The target is a DUF1488 domain-containing protein from Methylobacterium: MPLERYTHGSPHYDAGTEGAIRFPMTDGQRVIACEITAEVLRDTFGEDGSDPLDEFLRHRAAIEAAASRAFDVGSFPNDLMELTTADFRGARPS

The starting design is a 63-residue minibinder: MSEAERLARRIRRARRELRMKLFLLRVPGPHMPPEQRRKIEARVAELERELERLEAEYARAAA

Co-folded model of the target and the binder:
Amino acid sequence: MPLERYTHGSPHYDAGTEGAIRFPMTDGQRVIACEITAEVLRDTFGEDGSDPLDEFLRHRAAIEAAASRAFDVGSFPNDLMELTTADFRGARPS
Amino acid sequence: MSEAERLARRIRRARRELRMKLFLLRVPGPHMPPEQRRKIEARVAELERELERLEAEYARAAA
Repeated sequence: MPLERYTHGSPHYDAGTEGAIRFPMTDGQRVIACEITAEVLRDTFGEDGSDPLDEFLRHRAAIEAAASRAFDVGSFPNDLMELTTADFRGARPS
Repeated sequence: MSEAERLARRIRRARRELRMKLFLLRVPGPHMPPEQRRKIEARVAELERELERLEAEYARAAA
């Protein structure tokens, strides 16, 4: 089962933890907490926005696709996924 | 690297995991498997105890 958006939860911006967006995803068996920092957003998409949540929402589909790819090739026994810029570079899909 | 600095990093890592686990507990229960929810709750309790101990150790090591 591919990792997909968990529609019963909302993304959450937490300024107190390095400026991170947390968002839930699911493979139909469990819910995974995914996290992307404002730094990774900036480094990946090149936008110097002052509102990380707006930046996340503009790129949400691409971010969720990167999480899905990482899930396909990784192991997340703790139900947590921290996205890095490497998850967007495409090394795994190629 | 000092013992206090090592403890601070462990505390930061534990706090991050705790915040992510608490985030998961906020999803509606009927849509998360009950076994998963129970495991998250147990892990939260473990992290809270670990943080209490690490913070006490940090206070002593920072002297």

The site spans target strands, where P24, V31, A33 and L80 offer nonpolar surface beside H12, R22, E35 and E82, and loops around Y6 and N78. The binder meets it with two helices and their connecting loop. All structures and binding changes here are computed predictions, not experimental observations. Each mutant is compared with the parent sequence, meaning the best design so far.

The first mutant combines M20T and R26K in helix 1. M20 rests against target A33, E35 and L80, while R26 grazes target H12. The calculation disfavors the pair. T20 keeps target L80 and hydrogen-bonds to R22 but leaves A33 and E35, and K26 makes no lasting contact. Threonine's branched side chain may suit this helix poorly.

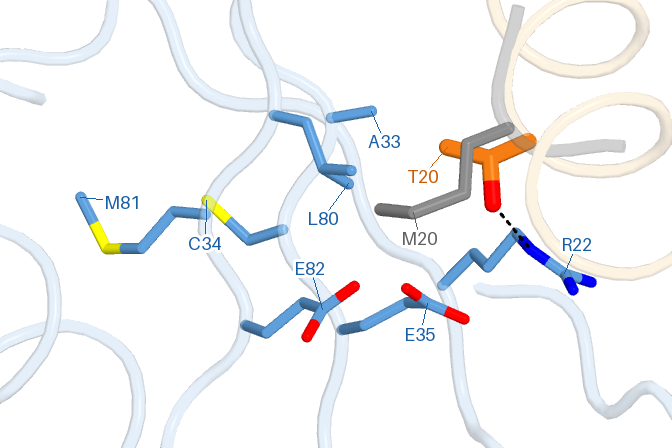
M20T near target R22, A33, E35 and L80, with the old side chain gray, the new one orange and target residues blue. The close-ups each come from a single predicted structure, whose polar contacts are dashed; the text follows the consensus of the predictions, so the two can differ.

R16Q and F23E also alter helix 1. R16 brushes target E35 and E82, and the binder's F23 nestles among target H12, R22, F23 and P24. Predicted binding is far weaker, with no reliable bound arrangement. Replacing a well-packed ring with a charge is the likely cause.

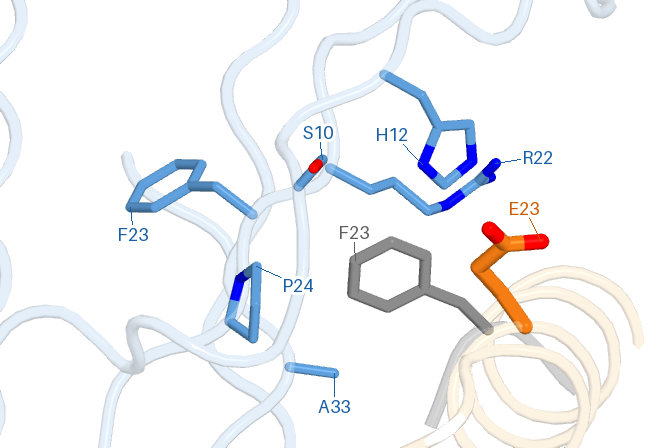
F23E among target H12, R22, F23 and P24.

L24V shortens a helix 1 residue lying against target V31 and A33, while P28V replaces a loop proline touching target H8. This mutant is strongly disfavored and cannot be placed with confidence. Shorter reach or a looser loop could be responsible.

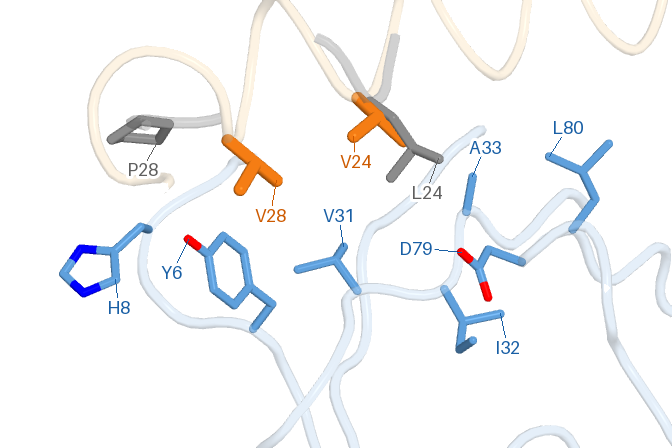
L24V and P28V with target Y6, H8, V31 and A33.

Next come K21Y in helix 1 and M32I in the loop. K21 hydrogen-bonds to target N78 and touches L80; M32 contacts target V31. Together they are predicted to boost binding, and both enter the parent sequence. Y21 keeps the bond to the target's N78 backbone and lies against N78 and L80, while I32 retains target V31. Binder R43 gains hydrogen bonds to the backbone of target P77 and N78. The ring may seat this target loop better, though neither substitution is tested alone.

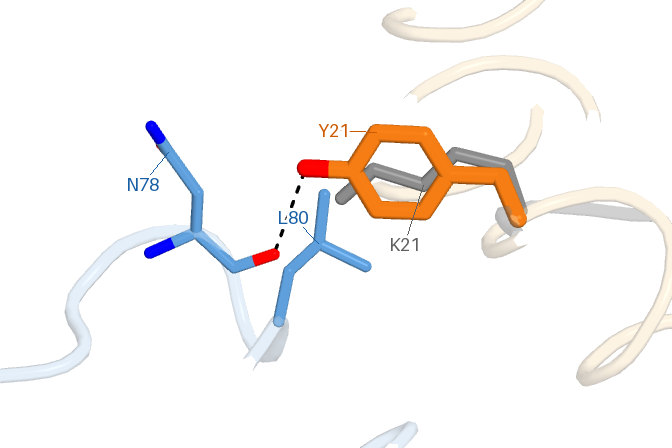
K21Y beside target N78 and L80.

R19D changes a helix 1 residue skimming target D14, T17 and R22, and F23D removes the ring beside target H12 and P24. The mutant is predicted to bind much more weakly. D23 hydrogen-bonds to target H12 and forms a salt bridge with R22, but these apparently cannot replace aromatic packing. D19 may also be repelled by nearby target D14.

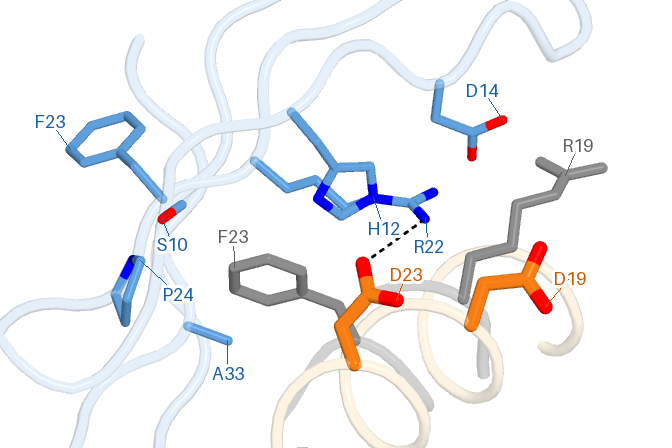
F23D and R19D near target H12, D14, R22 and P24.

F23M exchanges the same ring for a flexible nonpolar chain, and L24G removes the side chain covering target V31 and A33. The calculation strongly disfavors them and yields no dependable complex. Nonpolar bulk shrinks at adjacent positions, and glycine may also destabilize the helix.

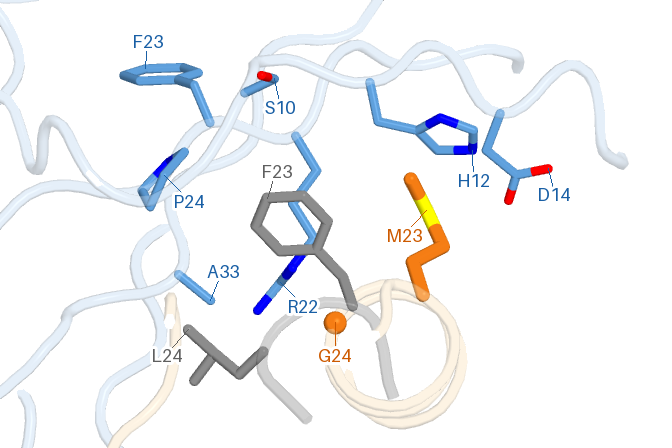
F23M and L24G near target H12, R22, P24 and A33.

R16Y is paired with H31K. In the parent sequence, R16 forms salt bridges with target E18, E35 and E82; loop residue H31 touches target Y6 and H8, its backbone bonding to Y6. The pair is predicted to diminish binding. Y16 hardly reaches the target, and K31 keeps the packing but loses the hydrogen bond. Losing a positive charge beside an acidic patch plausibly contributes.

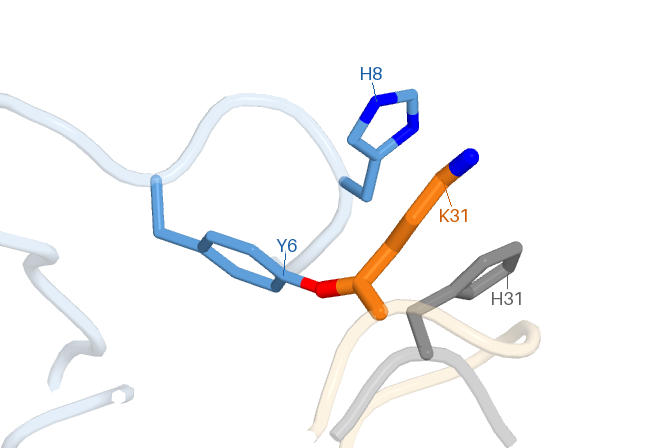
H31K beside target Y6 and H8.

R13Q and R43S remove an arginine from each helix. R13 pairs with target E82, while R43 pairs with target D79 and hydrogen-bonds to P77 and N78. Predicted binding is about the same, and the parent sequence stays. Q13 hydrogen-bonds to target E82, and S43 loses steady contact. These salt bridges may add little because water competes for the charges.

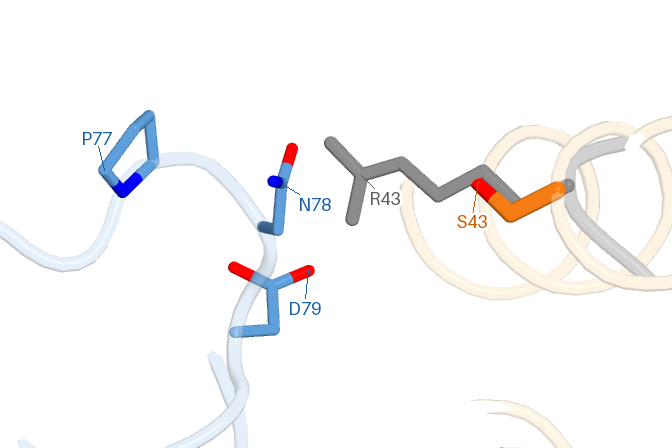
R43S near target P77, N78 and D79.

R26E and V27T sit where helix 1 meets the loop. R26 has no stable partner, and V27 only grazes target H8. The substitutions are predicted to be harmless but are not kept. Neither new residue engages the target steadily, which probably explains the tolerance.

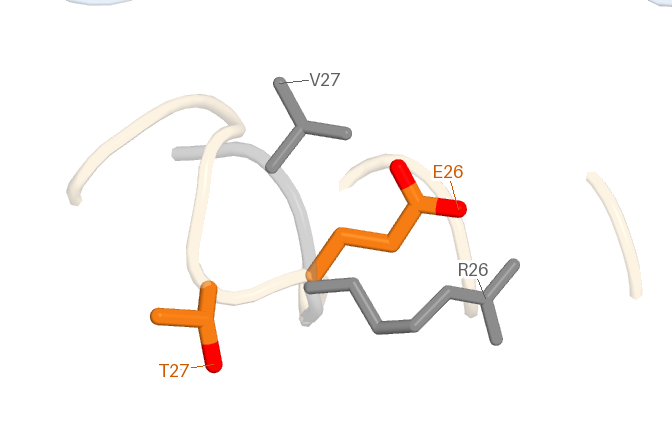
V27T and R26E, with the old binder overlaid on the new pose.

M20G strips away a side chain touching target A33, E35, L80 and E82, and H31T replaces the ring against target Y6 and H8. Predicted binding hardly changes, and neither is adopted. G20 makes only glancing contact, while T31 hydrogen-bonds to target Y6. The contacts do not explain this tolerance, but it argues against blaming lost methionine packing alone for the M20T mutant's result.

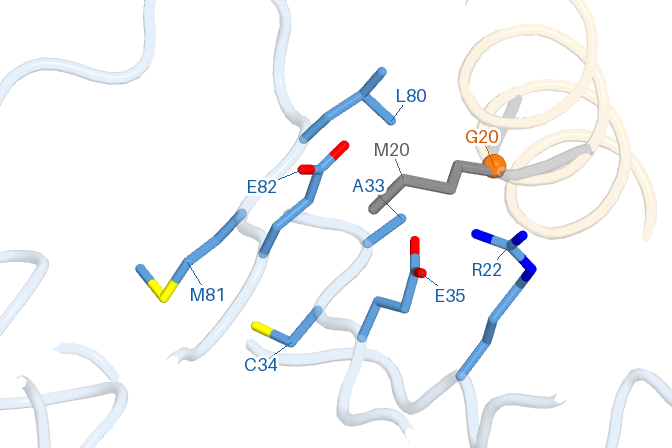
M20G near target A33, E35, L80 and E82.

P30M in the loop and V44A in helix 2 change residues with no steady target contact. The mutant is predicted to bind more tightly and becomes the parent sequence. M30 reaches target G9 and P24, binder H31 gains a backbone hydrogen bond with target H8, and A44 stays off the interface. Added nonpolar contact and a resettled loop are plausible reasons, although V44A may contribute.

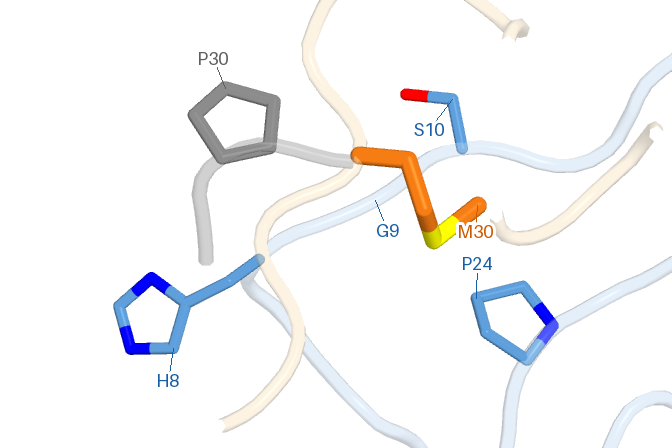
P30M near target H8, G9 and P24, with the old binder overlaid on the new pose.

F23D returns, now with Q36E in helix 2. The ring lies among target H12, R22, F23, P24 and A33; Q36 touches target R30 and hydrogen-bonds to D79 and the V31 backbone. The pair is predicted to be very harmful, leaving no trustworthy pose. Beyond the lost ring, glutamate lacks glutamine's hydrogen-bond donor and could repel target D79.

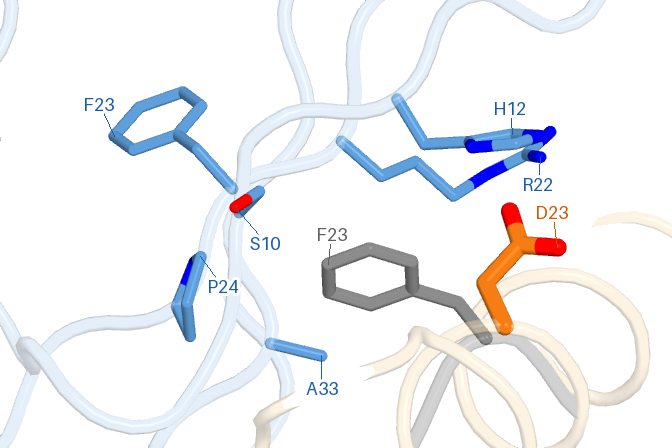
F23D among target H12, R22, P24 and A33.

E17M and L24N replace helix 1 residues touching target L80 and A33, respectively. Predicted binding falls sharply, and the binder's placement is uncertain. Polar asparagine probably suits the leucine's nonpolar surroundings poorly, though E17M may share the blame.

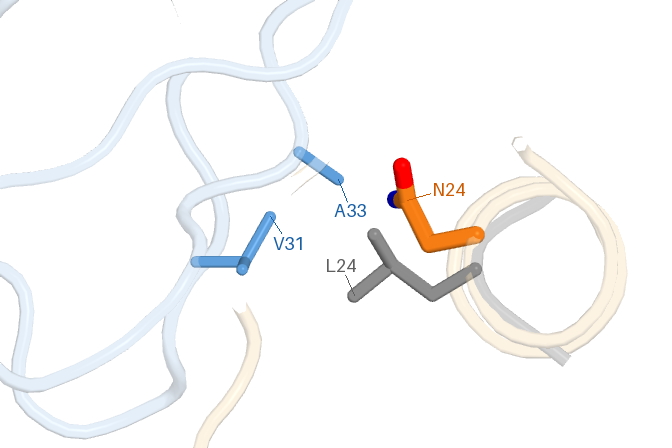
L24N beside target V31 and A33.

R19K accompanies another try of V27T. R19 sits near the like charge of target R22, and V27 now brushes target H12. The calculation is essentially indifferent, so the parent sequence stands. K19 gains a salt bridge with target D14 but remains near R22, perhaps offsetting the benefit, and T27 stays peripheral.

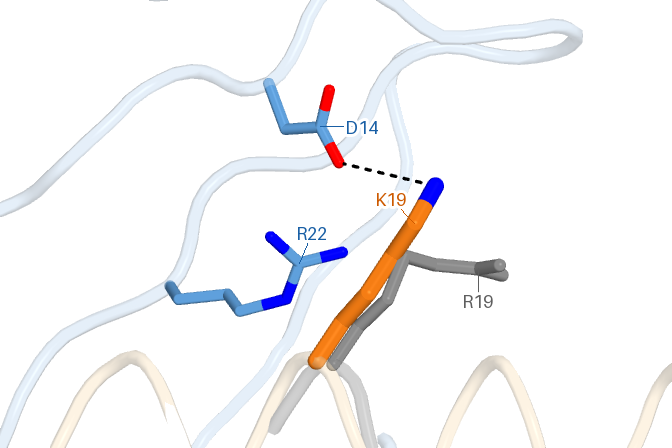
R19K near target D14 and R22.

F23Y adds a hydroxyl to the ring against target P24 and A33, while P33R replaces a loop proline skimming target Y6, Q29 and V31. The mutant is heavily disfavored, with no convincing docked structure. The hydroxyl may not fit, or the loop may need proline's rigidity.

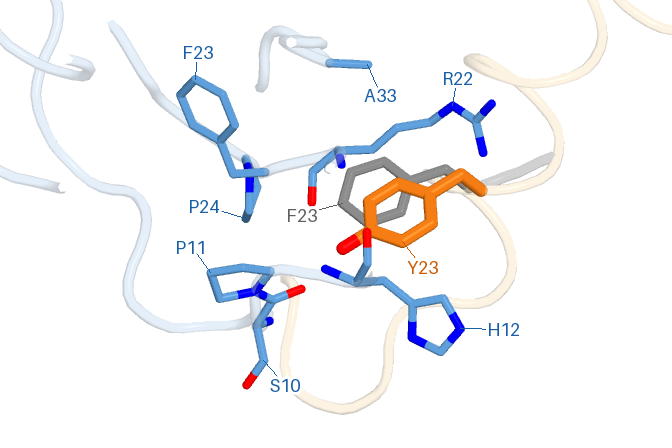
F23Y among target H12, R22, P24 and A33.

V27Y and I32W enlarge two loop residues, the first lightly touching target H12 and the second resting on target V31. They are predicted to diminish binding greatly. Y27 contacts target G9 and hydrogen-bonds to S10, but W32 loses target V31, and binder H31 loses its backbone bond to target H8. The larger rings probably displace the loop.

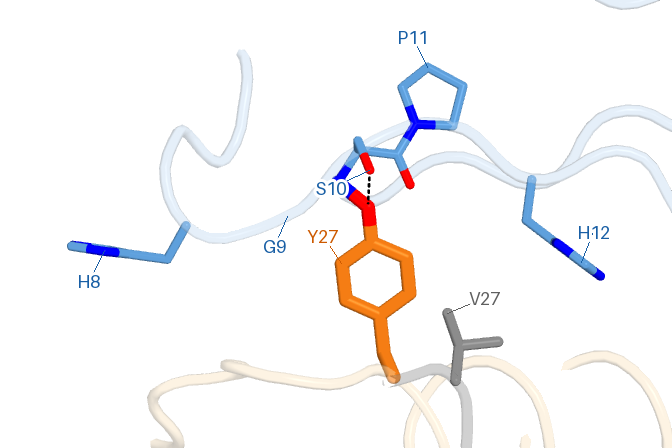
V27Y near target G9, S10 and H12.

The best design carries K21Y, P30M, M32I and V44A, and its predicted binding is far stronger than that of the start: MSEAERLARRIRRARRELRMYLFLLRVPGMHIPPEQRRKIEARAAELERELERLEAEYARAAA

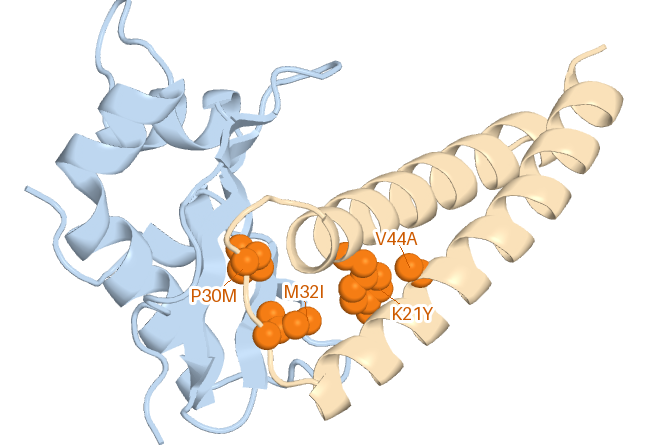
The final complex, with the target pale blue, the binder pale orange and side chains that differ from the start as orange spheres.

Against this target, the predictions favor a nonpolar center built on binder F23 and L24. Every mutant altering either is strongly disfavored, though each carries a second substitution. Around that center, they favor a tyrosine at 21 against target N78 and L80, a methionine at 30 reaching target G9 and P24, and a medium-sized nonpolar residue at 32 on target V31. Binder R16, facing the acidic patch, and Q36, bonding to target V31 and D79, appear worth keeping, while positions 13, 26 and 43 tolerate some change. The predictions argue against charge at 23, smaller or polar residues at 24, acids near target D14 or D79, and bulky rings at 27 and 32 together.